# A helical minibinder for an Acidimicrobiia anti-sigma factor antagonist

Target, an anti-sigma factor antagonist from Acidimicrobiia (possibly one domain of the protein): MNTHQHPQDRPGDLPIEIDQEQSHTIVRVVGPLDSSTSPTLRDCLAGLLDGGTEDLVVALDSVPFCDSSGLGVLVGAHRRLAHDGGHLAVSRPRPPVRHLLEISGLDRVFDVR

Starting binder, 63 residues: PVDWEKFDRELDKMVKEYKEFLEEVEKEGGVPEEEFERRLKKRKKKNRKFLELLEELQEELAQ

In silico complex, binder last:
């Protein structure tokens, strides 16, 4: 049983599950990251970072596609965490997203697991 | 300092090129994973300008 609202009634909805312990947070993204959905992730991550999260893992194993909007959100979160002495990891990107990280070189910027 | 407007434009271009690459592979009926990875590495080498921007980003964040 989870506690998040069912968001399927909105255009560009992006289900996000948050597991937070003190300063360590895992954010599980479900669905494609594009210009219509990435603002939801951006706002979610901004709230966690504003709240003091220092170690952030973004789980991408349920993300079938990611475009530049989604990558930009991750870069932005990385910048904030790096500035504050924190850490961003991206976990289990599926092949299409993993290849995008490889071609962009962002697999050397993010801690990809 | 990192030119974030240029960074965003180059990132968009690379994502668009990646999508076009996927369409090419689909038109060929798919390719073996090893060939797919080989073609990806070749495309990464062509992204020299963006890789330079990434190096600037990493240097900025390391300070």

The site was mostly helical. One target helix presented S68, L71, V75, R79 and A82, with D67 in the loop just before it. A second stretch ran from P96 through H99, L100, I103 and S104 to V109. The binder laid two helices across this surface, with helix 1 reaching from the target's R79 to P96 and helix 2 running back from H99 to A82.

Every structure here, and every gain, loss or tie in binding, was a computed estimate rather than a measurement. Each mutant was made from the current lead and compared with it, beginning with the starting binder.

## Contacts along the two binder helices

F7M was predicted to weaken binding greatly. In helix 1 of the binder, F7 had packed against the target's V75, and with methionine the complex could not be modelled with confidence. Both side chains are hydrophobic, so the flexible chain may have lacked the bulk or rigid shape of the ring. The starting binder remained the current lead.

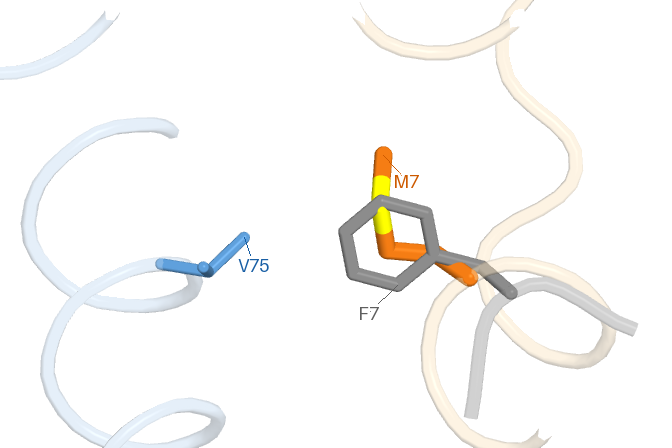
F7M beside the target's V75, with the old side chain in gray, the new one in orange and target residues in blue. In every panel, a dashed line is a polar contact in that particular model; the text follows the consensus of the predictions, so the two can differ.

The V15I and Q58L double mutant seemed to have a far lower predicted affinity than the current lead. V15, in binder helix 1, had sat against the target's D67, S68 and L100, while Q58, in helix 2, had touched V109. No reliable bound arrangement emerged. Isoleucine might have crowded a spot sized for valine, but the two mutations could not be judged separately, and neither was kept.

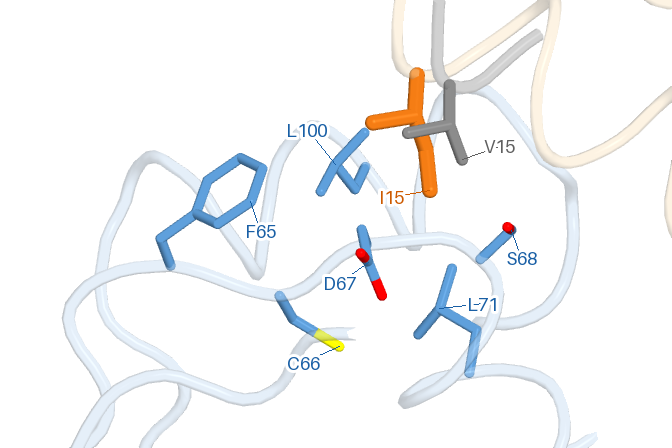
V15I with the target's F65, D67, S68, L71 and L100 among the surrounding residues.

With F36R, predicted binding came out weaker than for the current lead, which stayed in place. F36, in binder helix 2, had rested on the target's H99, and the mutant's placement was uncertain. Arginine put a long, charged side chain where a nonpolar one had covered the histidine, which probably suited this patch less well.

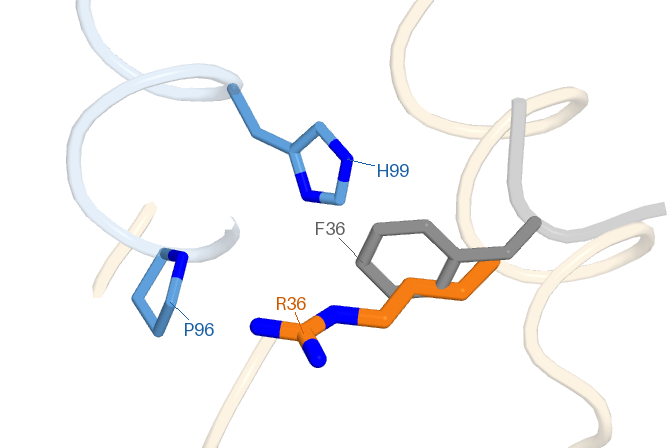
F36R near the target's P96 and H99.

The modelled interaction of the Q58M mutant gained strength over the current lead. Glutamine at this helix 2 position had packed on the target's V109, whereas methionine reached both V109 and R108. A similarly long side chain without the polar amide plausibly made a better partner for valine and the aliphatic stem of arginine.

Elsewhere, the binder's Y18 picked up the target's I103, and the binder's K44 no longer lay close to the like-charged R108 of the target, although binder L11 lost touch with target S68. Q58M was carried forward.

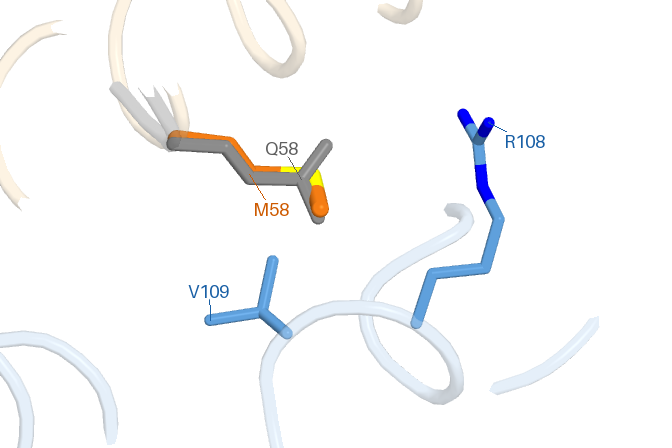
Q58M next to the target's R108 and V109.

The L11M mutant was classed as strongly affinity-enhancing in the predictions. This helix 1 position packed on the target's L71 both before and after, and the binder's L54 regained a contact with the target's L106. Unbranched methionine may have settled more easily against the hydrophobic surface, but the contacts alone did not explain so large an effect. The current lead now carried L11M and Q58M.

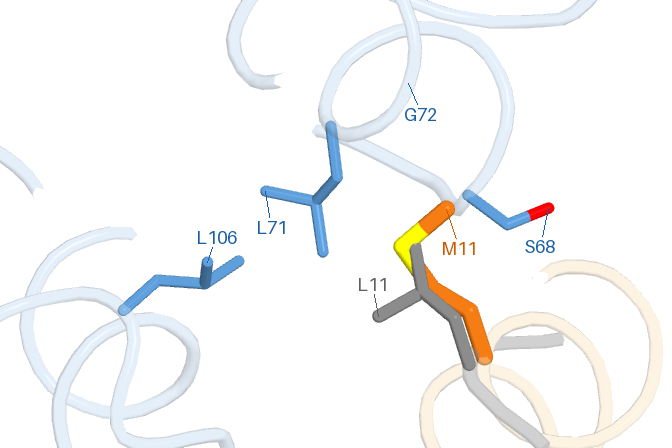
L11M among the target's S68, L71, G72 and L106.

## The binder's loop and the surface around target H99

P32S gave no real change in predicted binding. The position lay in the loop between the binder's helices, and neither proline nor serine made a lasting contact with the target. The extra backbone freedom of serine apparently mattered little there, and the mutation was not retained.

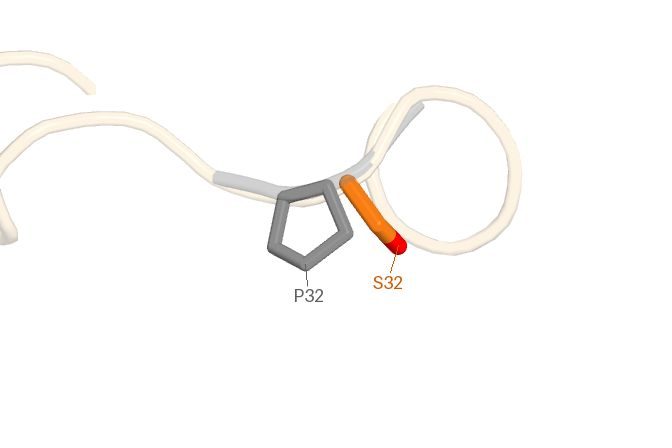
P32S, with no target residue near enough to be drawn.

V15L together with Y18L sharply weakened predicted binding. In helix 1 of the current lead, V15 touched the target's D67 and S68. Y18 packed on the target's H99, L100 and I103 and hydrogen-bonded to the backbone of P96. The double mutant had no trustworthy bound model and was dropped. Leucine offered neither the ring nor the hydroxyl of tyrosine, and it was larger than valine, so either mutation could have contributed.

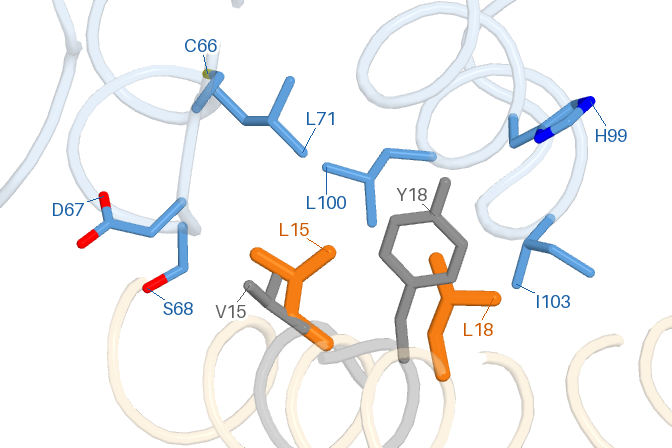
Y18L and V15L with target residues including D67, S68, H99, L100 and I103.

The Y18N mutant's computed affinity appeared far lower than that of the current lead, and it was set aside. Its position on the target could not be established. Asparagine can form hydrogen bonds, but it was probably too short to reach the target's P96 backbone and too small and polar to cover H99, L100 and I103 as tyrosine had.

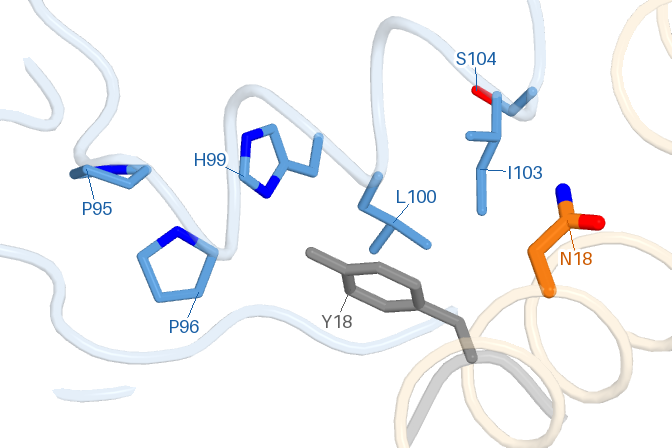
Y18N facing target residues including P96, H99, L100 and I103.

With Y18K, binding was expected to be much weaker than for the current lead, which again stood. No dependable complex was obtained. Lysine had the length that asparagine lacked, but it had no flat face and brought a charge toward the target's L100 and I103. The two single mutants suggested that this patch preferred a broad, largely nonpolar side chain.

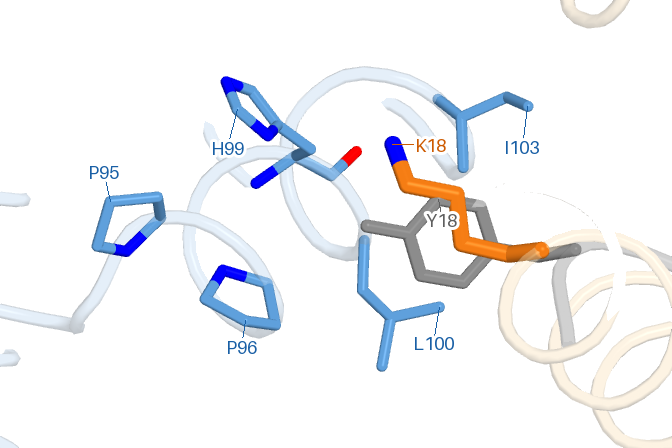
Y18K near the target's P95, P96, H99, L100 and I103.

## The target helix bearing S68, V75 and R79

The predicted interaction of the W4M and F21L double mutant lost a great deal of strength against the current lead. Both positions lay in binder helix 1. Methionine at position 4 still packed on the target's R79, as tryptophan had, and position 21 had no stable target contact with either side chain.

On helix 2, however, the binder's N47 lost its hydrogen bond to the backbone of the target's I103. Shrinking two aromatic residues may have shifted how the helices sat, though the effect could not be assigned to one mutation. The pair was not kept.

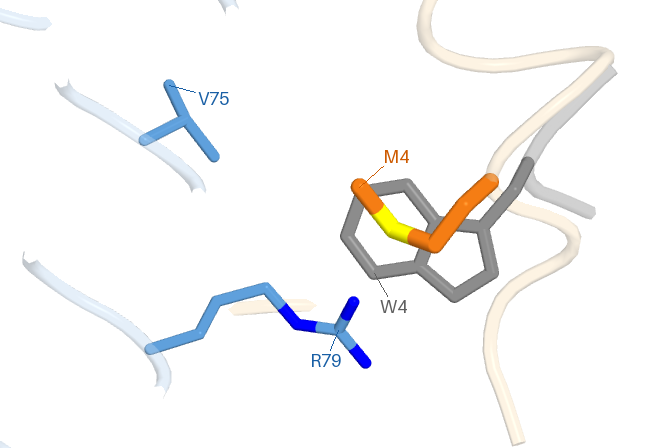
W4M beside the target's V75 and R79.

The mutant combining L22F and L61Y was predicted to be strongly affinity-lowering and was passed over. L22, in binder helix 1, had made no persistent target contact, while L61, near the end of helix 2, had packed on the target's R79 and A82. The new complex was too uncertain to read. A larger ring could have crowded either that interface edge or the binder's own packing.

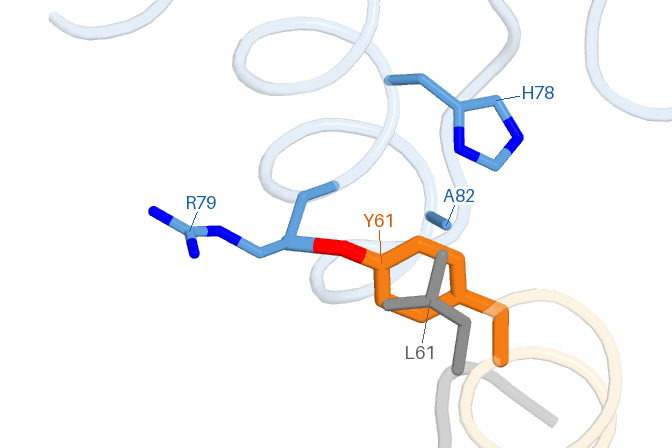
L61Y near the target's H78, R79 and A82.

F7T with D12E made a much worse binder by prediction, leaving the current lead unchanged. In that lead's helix 1, F7 only grazed the target's V75, and D12 hydrogen-bonded to the target's S68. The mutant could not be placed confidently. Threonine removed the ring, and glutamate kept the charge but lengthened the side chain, possibly spoiling the hydrogen bond. Their shares of the loss were unknown.

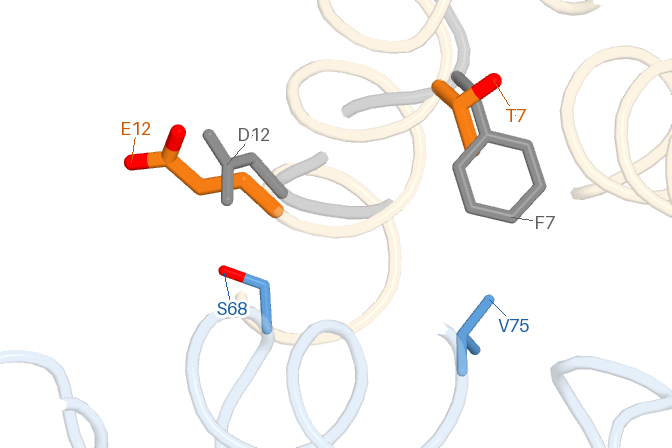
D12E and F7T with the target's S68 and V75.

F7A on its own was computed to weaken binding severely, and it was discarded. It too lacked a reliable bound model. The light contact between the binder's F7 and the target's V75 hardly accounted for this. Since methionine had also fared poorly, the ring may have helped hold the binder's helices in shape.

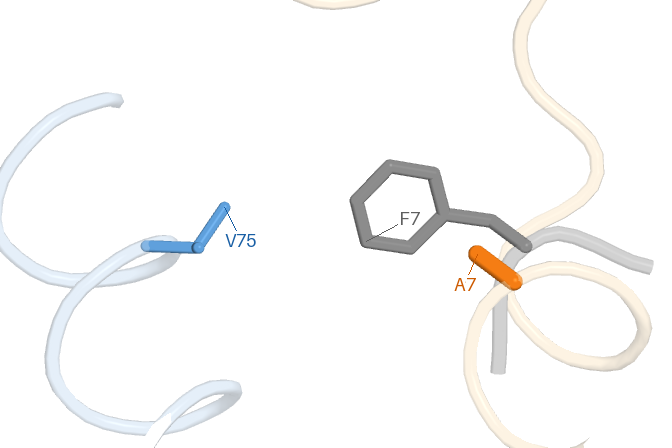
F7A opposite the target's V75.

## Helix 2 and the surface around target I103

The E56Q mutant seemed to have about the same predicted affinity as the current lead and was not adopted. This helix 2 position had no consistent target contact as glutamate or glutamine, so removing its charge probably altered little. The binder's R43 came into contact with the target's I103, without evident benefit.

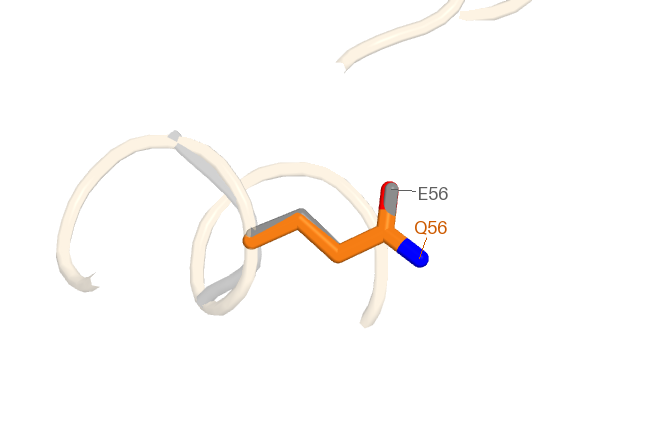
E56Q, with no target residue close enough to appear.

With W4M and L51I together, modelled binding came out stronger than for the current lead. Binder position 4 again kept its contact with the target's R79. In helix 2, L51 had only brushed the target's I103, S104 and G105, whereas isoleucine packed on S104. The binder's R43 and M58 also gained contacts with the target's I103 and H78, respectively.

The β-branched isoleucine may have seated helix 2 more snugly. Still, neither mutation was tried alone, and W4M had now appeared in both a loss and a gain, so the credit belonged to the pair. Both entered the current lead.

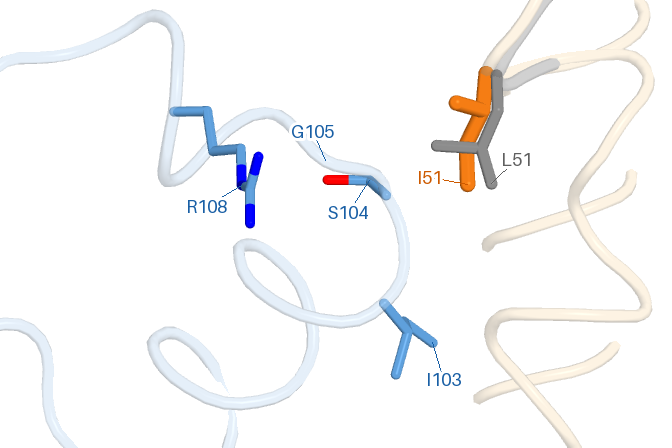
L51I beside the target's I103, S104, G105 and R108.

The predicted interaction of the Y18F and F36L double mutant roughly kept the strength of the current lead. At binder position 18, phenylalanine preserved the packing on the target's H99, L100 and I103, but lost the contacts with F65 and P96, including the backbone hydrogen bond. At binder position 36, leucine barely reached the target's H99, on which phenylalanine had packed.

Set beside the earlier mutants, this suggested that the ring at 18 mattered more than its hydroxyl, and that 36 tolerated a smaller nonpolar residue, at least in this combination. Neither mutation was carried forward.

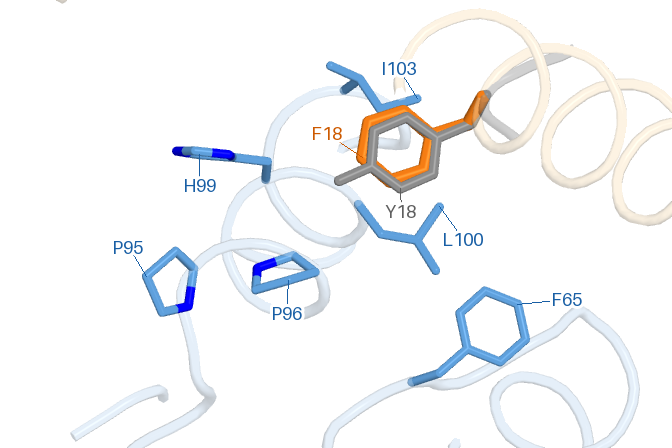
Y18F among target residues including F65, P96, H99, L100 and I103.

## The resulting design

The best design carried W4M, L11M, L51I and Q58M. It was predicted to bind far better than the starting binder, and its interface was modelled with confidence.

Its sequence: PVDMEKFDREMDKMVKEYKEFLEEVEKEGGVPEEEFERRLKKRKKKNRKFIELLEELMEELAQ

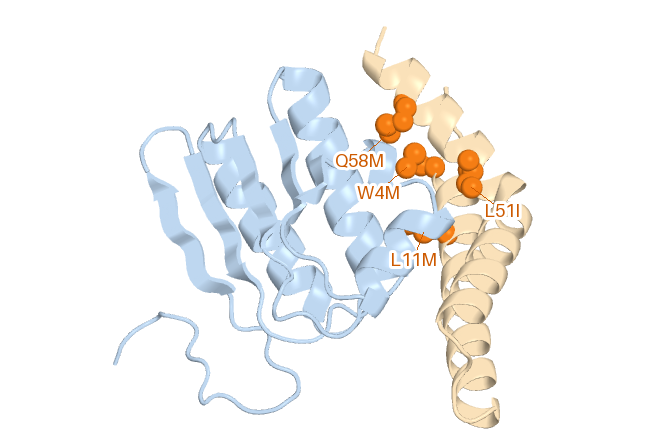
The whole final complex, with the target in pale blue, the binder in pale orange and side chains that differ from the start as orange spheres.

## What the target wanted from a binder

The predictions favored an aromatic ring at binder position 18, covering the target's H99, L100 and I103, and phenylalanine at 7, beside V75. They favored methionine at 11, against the target's L71, and at 58, against V109. Position 36 appeared to need a nonpolar side chain by the target's H99, and M4 with I51 was favored as a pair.

The best model also retained hydrogen bonds from binder D12 to target S68 and from binder N47 to the backbone of target I103, along with binder V15 and L61. Mutants that disturbed these fared poorly, but each carried two mutations, so the individual roles remained uncertain.

The predictions argued against methionine or small residues at binder position 7, asparagine or lysine at 18, and arginine at 36. The mutations at 32 and 56, which lay off the interface, made little computed difference.